# Mutating an antibody Fv against a Methylococcales J domain-containing protein

Target, J domain-containing protein: MNVRQKDLYKILGVIDSAEIVVIKAAYKALMMMYHPDRSDGNKEEAIKKAKELNEAYTILTDPDKRKKYDMDRSGTTFKSAEKSEEELRTKKELKKSLAEIKTLLKEFQQLVKTLSH

Starting Fv, numbered sequentially along each chain: VH: QVQLVESGGGVVQPGRSLRLSCAASGFTFSDYIYHWVRQAPGKGLEWVALIIEYFQMIYYADSVKGRFTISRDNSKNTVYLQVNTLRAEDTALYYCARTSWEFPLPEEGIMGYWGQGTLVTVSS VL: QSVLTQPPSVSAAPGQMVTISCSGSSSKLEDEDFSWYQHLPGTAPKLLIYDSKKPSSGIPDRFSGSKSGTSVTLGITGLQTGDEADYYCGTWIHSLQVWVFGGGTKLTVL

The two are predicted to dock like this:
């Protein structure tokens, strides 16, 4: 399932903090708008919209499903994984650079030691 | 006159299949939600499935998901229930029901008109 | 266990009044509307009440419905021997996308 392609609140025309009573009212109004008797346009498009409205409603009126959807919508899991990978790569590059610097310092110290006797 | 006439029931062995039919007359067939509801001997009513043509929506009870298929043929004004992989617990009188009003939302799908049922007996 | 709980039986004398309860087990049912069905022996079920309280066409006024939270009640006054039947509540559950019936209540008119 592609969680990032659907904004269920936008589908219902409500804000993401909307109370359940508002979500229910929006659903009923929009389903009546896309009802076959009231649609002048493409019947297949109206059916597609009605199914999208029904899906949004089912998720957003169940407190557990809504909570999960809101968490996934924030992208917390993906952003955390991406950040961890970037941080690991950066640390690896820094560790490599530090090892090279330590090697150069060691060679420099040996050189100084050789020149003083 | 609104009429719903179920048929296709019979005595079958476990694991076999039947196709139940619900022939509708006296109204515009496609404008309503149709339900299948069953009653096992000595038990209460159990909702089985519904179909909504105008929203292309189909829903099933968990007890029959994956085994039963509801469908319709608008040219014959008929609703079907394909009952596969039958088990003893599927033994029941199967009713077809239509909603009271046209073009209801799923939550408005109250069952105002009922057929007399068709009996399915699954015996070993 | 049934999502909708009804008493298994109730009884009263002709002319009396009886109530039949139907209790939902989940807060998900607080905003759902209920319907009531009468099932006389040897016949198809018959819709009595819809939207929790509205009588279906042709149903006498002695049948009534009410709702409080996730619980609904069917009331029958002026009991007649012909009212002896099984009574079921039913509703659609949006979050589960299923229709459900209560377990049924057998009304005996003594």
């Amino acid at each position: 399932m592609n969680v990032r392609q659907k904004d269920l609140y936008k589908i219902l025309g409500v804000i993401d903090s909307a109370e359940i009573v508002v979500i229910k009212a929006a659903y009923k109004a929009l389903m009546m708008m896309y009802h076959p008797d009231r649609s002048d346009g493409n019947k297949e498009e109206a059916i597609k919209k009605a199914k999208e409205l029904n899906e949004a409603y089912t998720i957003l009126t169940d407190p557990d499903k809504r909570k999960k959807y809101d968490m996934d919508r924030s992208g917390t899991t993906f952003k955390s994984a991406e950040k961890s990978e970037e941080e690991l790569r950066t640390k690896k590059e820094l560790k490599k650079s530090l090892a090279e610097i330590k090697t150069l310092l060691k060679e420099f110290q040996q050189l100084v030691k050789t020149l003083s006797h | 006159q609104v009429q719903l006439v179920e048929s296709g029931g019979g005595v079958v062995q476990p694991g076999r299949s039947l196709r139940l039919s619900c022939a509708a007359s006296g109204f515009t067939f496609s404008d309503y939600i149709y339900h299948w509801v069953r009653q096992a001997p000595g038990k209460g009513l159990e909702w089985v499935a519904l179909i909504i043509e105008y929203f292309q929506m189909i829903y099933y009870a968990d007890s029959v998901k994956g085994r039963f298929t509801i469908s319709r043929d608008n040219s014959k004004n008929t609703v079907y229930l394909q009952v596969n992989t039958l088990r003893a617990e599927d033994t029941a009188l199967y009713y077809c029901a239509r909603t009271s009003w046209e073009f209801p939302l799923p939550e408005e799908g109250i069952m105002g008109y009922w057929g007399q049922g068709t009996l399915v007996t699954v015996s070993s | 266990q049934s999502v909708l709980t009804q008493p298994p039986s109730v009884s009263a004398a002709p002319g009396q009044m009886v109530t039949i309860s139907c209790s939902g087990s989940s807060s998900k049912l607080e905003d759902e509307d209920f319907s009531w069905y009468q099932h006389l022996p040897g016949t198809a079920p018959k819709l009595l009440i819809y939207d929790s309280k509205k009588p279906s066409s042709g149903i006498p006024d002695r049948f009534s419905g009410s709702k409080s939270g996730t619980s609904v009640t069917l009331g029958i006054t002026g009991l007649q021997t012909g009212d002896e039947a099984d009574y079921y509540c039913g509703t659609w559950i949006h979050s589960l996308q299923v229709w459900v019936f209560g377990g049924g209540t057998k009304l005996t008119v003594l």

All structures and binding changes described here were computed by a model, not measured.

## Trial 1: heavy-chain F55L

Heavy-chain F55, in CDR-H2, nestled against target M31, H35, P36 and A50. With leucine there, the Fv was predicted to bind far more weakly. The variant could not be placed reliably, but leucine probably lacked the broad, flat surface this patch needed.

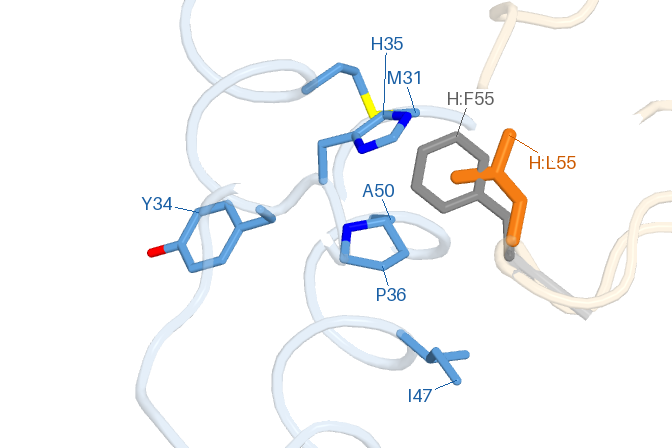
Heavy-chain F55L overlaid on the earlier pose, with the old side chain gray, the new orange, and target M31, H35, P36 and A50 blue. Only one of the repeated predictions is pictured each time, with dashes for its possible hydrogen bonds; the text follows the consensus of the predictions, so the two can differ.

## Trial 2: heavy-chain F55M+Y59R, light-chain S95T

Alongside heavy-chain F55, this trial changed heavy-chain Y59, which hydrogen-bonded to target N54, and light-chain S95, which touched target D62 and K65. The result was a poorer predicted binder. No dependable pose emerged, and the three effects could not be separated.

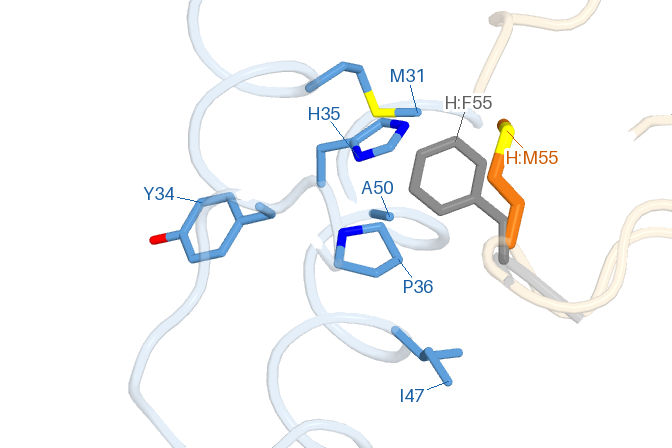
Heavy-chain F55M overlaid on the earlier pose, near target M31, H35 and P36.

## Trial 3: light-chain D31N

In CDR-L1, light-chain D31 formed a salt bridge with target K24. The asparagine variant was predicted to bind far more tightly and became the template, the design carried forward.

N31 packed against target I20, bonded through its backbone to K24, and hydrogen-bonded to the backbone of T61. Unlike aspartate, asparagine can donate a side-chain hydrogen bond, which may explain why it outweighed the salt bridge. Heavy-chain Y54, L105 and E107 also gained contacts.

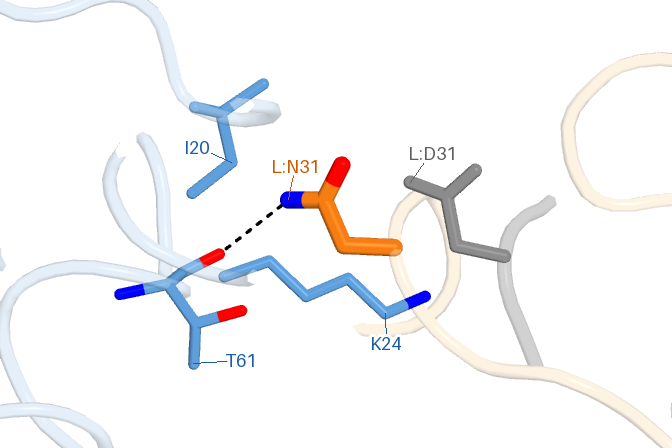
Light-chain D31N beside target I20, K24 and T61.

## Trial 4: heavy-chain L105D

Heavy-chain L105, in CDR-H3, lay against target K28 and M31. Aspartate was computed to be unfavorable. It kept the M31 contact and formed a salt bridge with K28, but heavy-chain E107 lost target Y27. The new ion pair may not have repaid the cost of stripping water from a carboxylate.

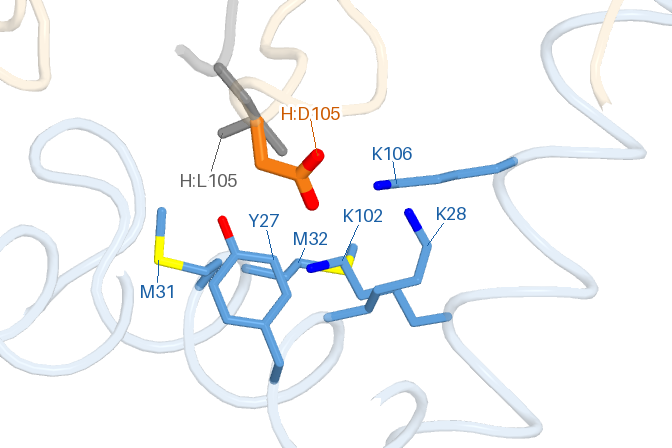
Heavy-chain L105D among target Y27, K28 and M31.

## Trial 5: heavy-chain S100Y+F103G+P104F

Of these CDR-H3 residues, only F103 consistently touched the target, at H35 and D37. The combination made a much poorer predicted binder. G103 lost those contacts, and although F104 reached target M31, M32 and H35, CDR-H2 gave up contacts with K51 and N54. Reshaping one loop may have unsettled its neighbor.

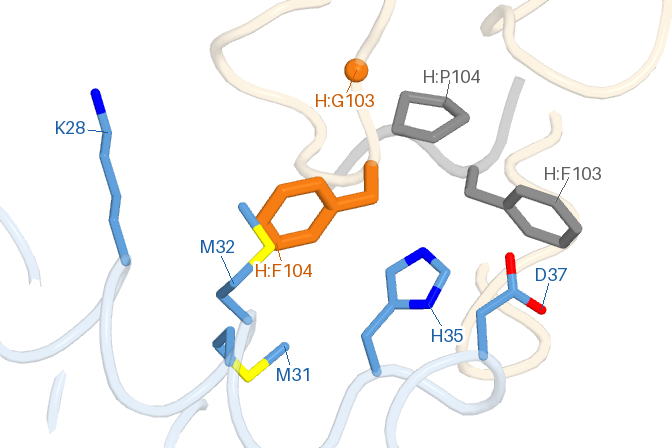
Heavy-chain F103G+P104F near target M31, M32, H35 and D37.

## Trial 6: heavy-chain Y54S+L105S, light-chain S95G

Heavy-chain Y54 touched target H35, heavy-chain L105 touched K28 and M31, and light-chain S95 bonded to D62 and K65. Shrinking all three was computed to be strongly unfavorable. The serines found new partners in target D37 and Y27, while G95 kept only its backbone bond to K65. Lost side-chain surface likely contributed.

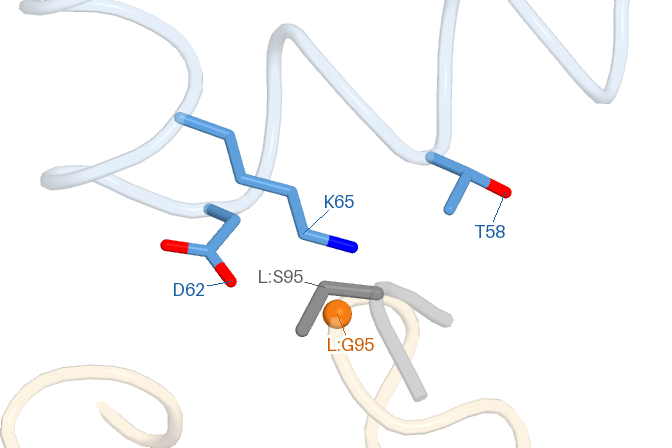
Light-chain S95G beside target T58, D62 and K65.

## Trial 7: heavy-chain F55Y

This mutation added a hydroxyl to the ring resting on target M31, H35, P36 and A50. Predicted binding was essentially unchanged, so the template stayed. Tyrosine preserved the packing and hydrogen-bonded to the M31 backbone. Losses elsewhere, including the bond from light-chain N31 to target K24, may have offset that gain.

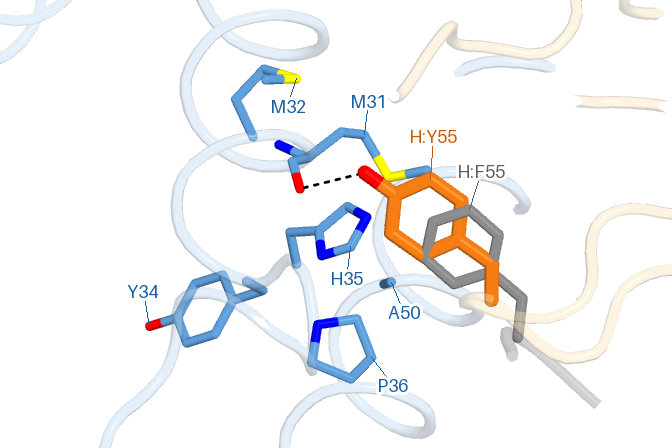
Heavy-chain F55Y among target M31, H35, P36 and A50.

## Trial 8: heavy-chain F55I, light-chain D33F+S95D

Heavy-chain F55 covered the target's M31 patch, light-chain D33 paired with K24, and light-chain S95 bonded to D62 and K65. The variant was predicted to bind much more weakly, and its placement was uncertain. Removing the ring, removing the salt bridge or putting an acid beside target D62 could each have hurt.

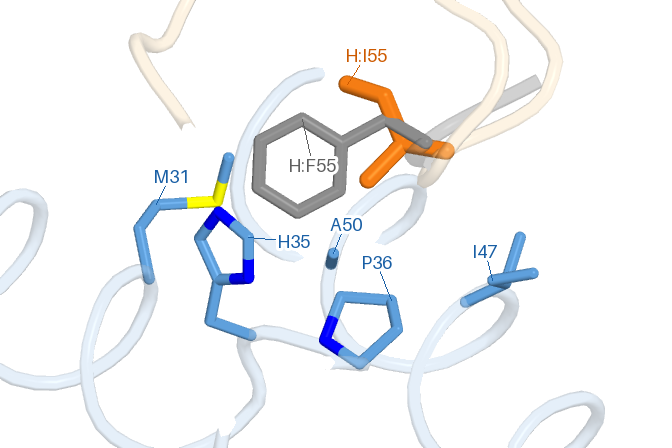
Heavy-chain F55I overlaid on the earlier pose, near target M31, H35 and P36.

## Trial 9: heavy-chain S100Y

Heavy-chain S100 had no lasting contact with the target. Tyrosine left predicted binding about level and was not kept. It only grazed target Q110, suggesting that this position contributed little.

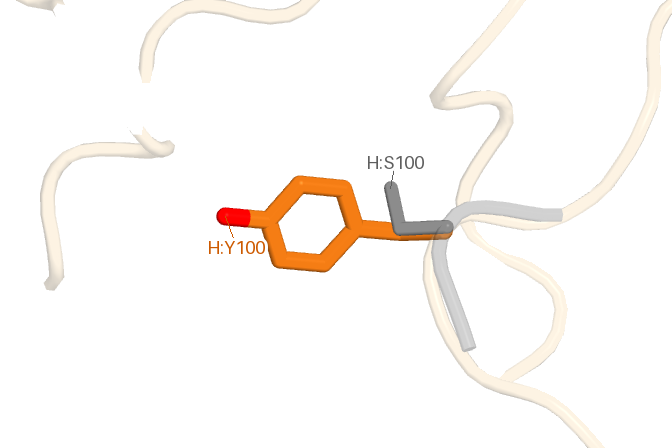
Heavy-chain S100Y with the old binder overlaid on the new pose and no target residue near enough to draw.

## Trial 10: heavy-chain Q56H, light-chain N31L+Q97L

Three amides were replaced: heavy-chain Q56 touched target I47 and K51, light-chain N31 touched I20, K24 and T61, and light-chain Q97 touched T58. A far poorer predicted binder resulted. Without a trustworthy pose, contacts could not explain the loss.

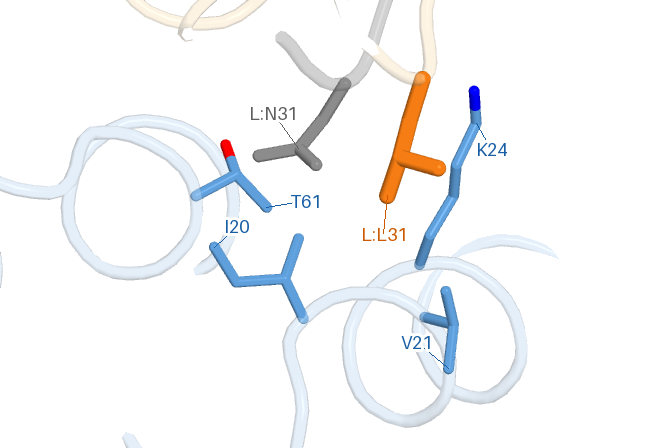
Light-chain N31L near target I20, K24 and T61.

## Trial 11: heavy-chain F55Y+E107I, light-chain W99F

Heavy-chain F55 occupied the target's M31 patch, heavy-chain E107 hydrogen-bonded to Y27, and light-chain W99 made no consistent target contact. This variant was predicted to bind more tightly and became the template.

Y55 again bonded to the target's M31 backbone, I107 merely brushed Y27 and N54, and F99 still lacked a regular partner. Light-chain S27 gained a hydrogen bond to target D64. Since F55Y alone had been neutral, one or both companion mutations probably mattered, though the contacts did not reveal how.

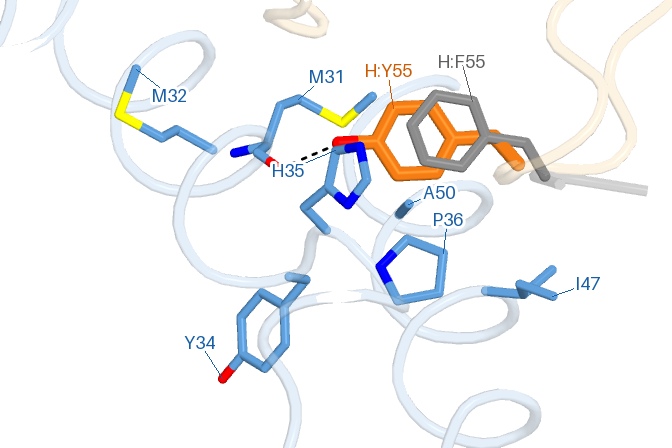
Heavy-chain F55Y beside target M31, H35, P36 and A50.

## Trial 12: heavy-chain P104L, light-chain N31L+D33Q

Heavy-chain P104 had no regular partner, while light-chain N31 bonded to target T61 and K24, and light-chain D33 paired with K24. Together, the mutations were computed to be unfavorable. L31 lost the T61 bond, Q33 scarcely reached K24, and the pose shifted. The two polar links may have helped hold the Fv in position.

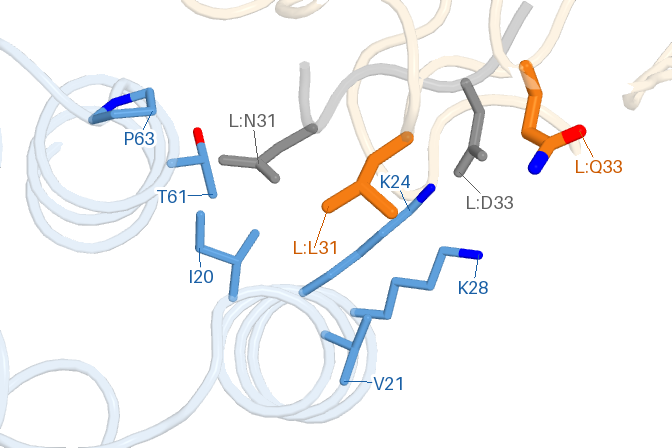
Light-chain N31L+D33Q near target I20, K24 and T61.

## Trial 13: heavy-chain G26E, light-chain S27G+N31S

Heavy-chain G26 lacked a target partner, whereas light-chain S27 bonded to target D64, and light-chain N31 to K24 and T61. Predicted binding hardly moved, and the template stood. G27 lost its bond, but S31 kept the I20 and K24 contacts and hydrogen-bonded to T61. Another small, neutral polar residue apparently could stand in for asparagine.

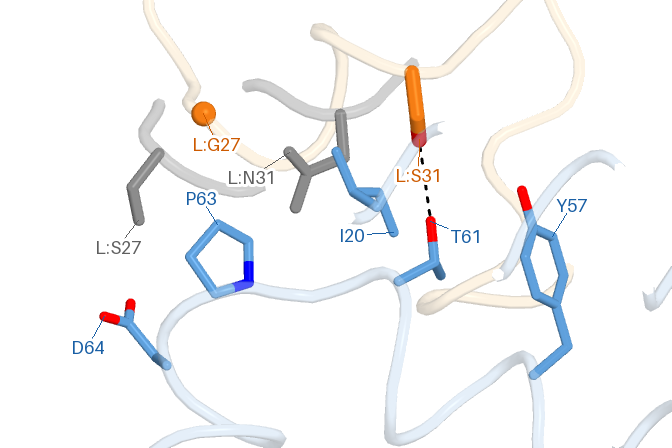
Light-chain S27G+N31S near target I20, T61, P63 and D64.

## Trial 14: light-chain S27Y

Light-chain S27, in CDR-L1, hydrogen-bonded to target D64. Tyrosine gave a poorer predicted binder. It still bonded to D64 and added packing against P63 and D64, so the contacts left the decline unexplained.

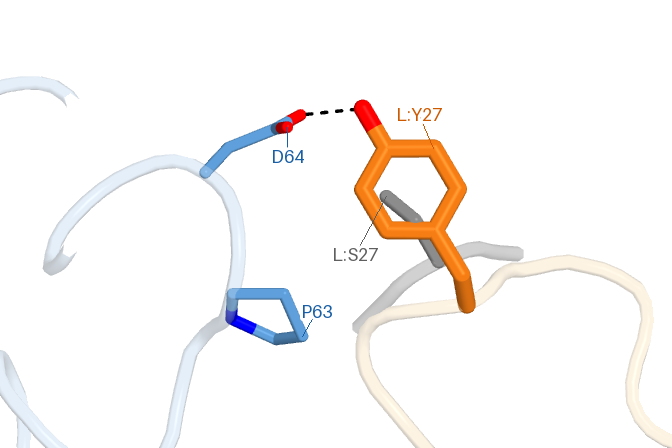
Light-chain S27Y beside target P63 and D64.

## Trial 15: heavy-chain Y55D, light-chain N31L+D33E

Heavy-chain Y55 covered the target's M31 patch, while light-chain N31 and D33 held target T61 and K24. Replacing them was computed to be highly unfavorable, and no reliable pose was found. Trading a ring for a charge on a largely nonpolar patch was a plausible cause, as was losing the amide at light-chain 31.

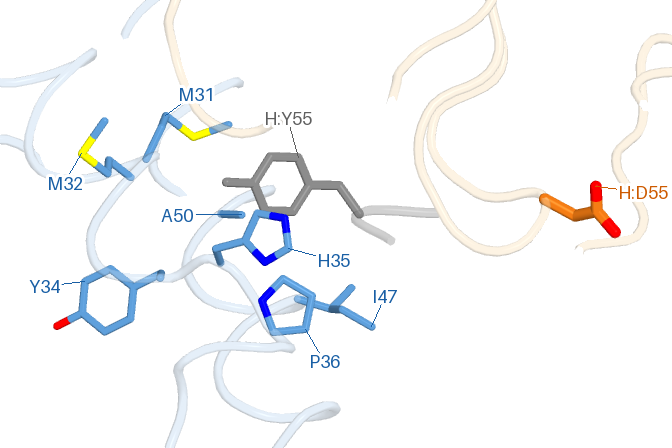
Heavy-chain Y55D overlaid on the earlier pose, near target M31, H35 and P36.

## Trial 16: heavy-chain G26S+F103Y, light-chain N31R

In this template, heavy-chain F103 lay against target F108 and V112, heavy-chain G26 had no partner, and light-chain N31 touched target I20, K24 and T61. The variant was predicted to bind far more weakly. Y103 lost its packing, and R31 kept I20 and K24 but lost T61. Either the hydroxyl near a hydrophobic surface or arginine's length could have been responsible.

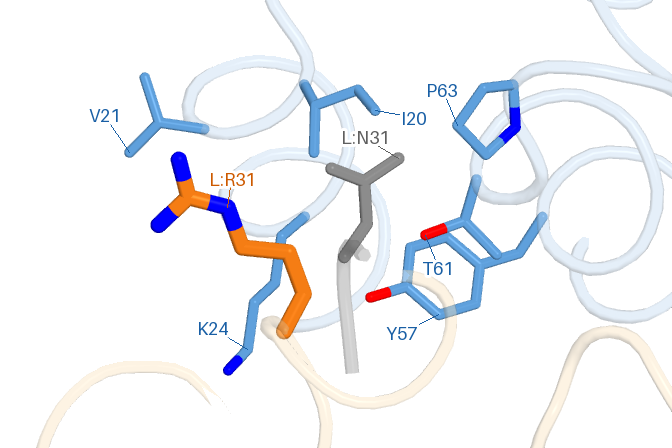
Light-chain N31R among target I20, K24 and T61.

## Trial 17: light-chain S95W

Light-chain S95, in CDR-L3, packed against and hydrogen-bonded to target D62 and K65. Tryptophan produced a much poorer predicted binder. It retained only packing against D62, and light-chain N31 lost its bond to target T61. The bulky ring probably disturbed a site fitted to a small polar residue.

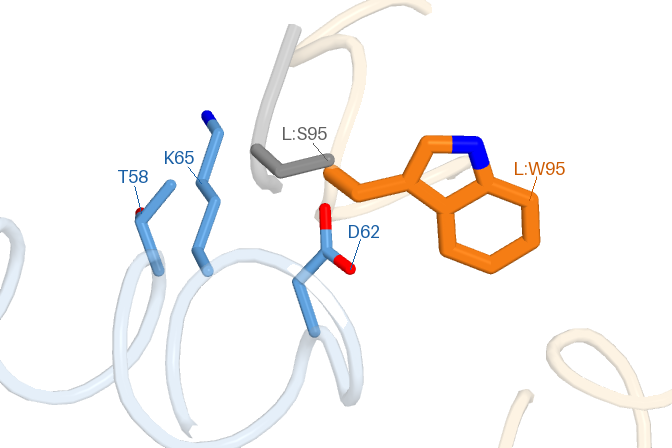
Light-chain S95W beside target T58, D62 and K65.

## The final design

The best design was the template from trial 11, carrying heavy-chain F55Y+E107I and light-chain D31N+W99F. It was predicted to bind far more tightly than the start, with moderate confidence in its modelled interface.

Final Fv: VH: QVQLVESGGGVVQPGRSLRLSCAASGFTFSDYIYHWVRQAPGKGLEWVALIIEYYQMIYYADSVKGRFTISRDNSKNTVYLQVNTLRAEDTALYYCARTSWEFPLPIEGIMGYWGQGTLVTVSS VL: QSVLTQPPSVSAAPGQMVTISCSGSSSKLENEDFSWYQHLPGTAPKLLIYDSKKPSSGIPDRFSGSKSGTSVTLGITGLQTGDEADYYCGTWIHSLQVFVFGGGTKLTVL

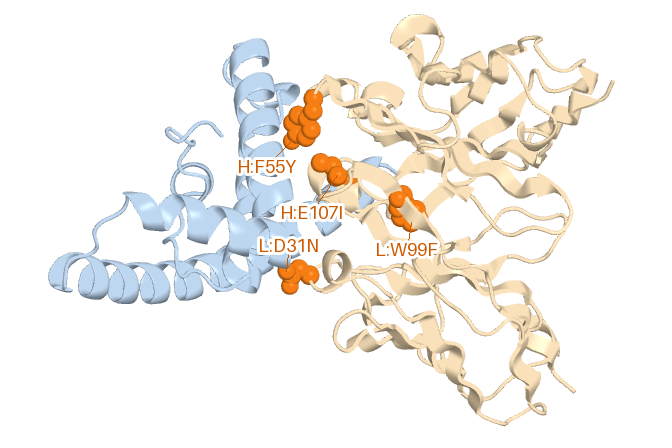
The final complex, with the target pale blue, the binder pale orange and the mutated side chains as orange spheres.

## What this target wants from a binder

On the heavy chain, the predictions favored phenylalanine or tyrosine at 55, against target M31, H35, P36 and A50. They also supported hydrophobic residues in CDR-H3: leucine at 105 beside target K28 and, less certainly, phenylalanine at 103.

On the light chain, they favored a small, neutral hydrogen-bonding residue at 31 to reach target T61, and serine at 95 for target D62 and K65. Aspartate at 33, facing target K24, also looked useful, though it was never changed alone.

The predictions argued against removing the ring at heavy-chain 55, placing an acid at heavy-chain 105, or adding large aromatics at light-chain 27 or 95. An extra contact or salt bridge did not by itself mean tighter predicted binding.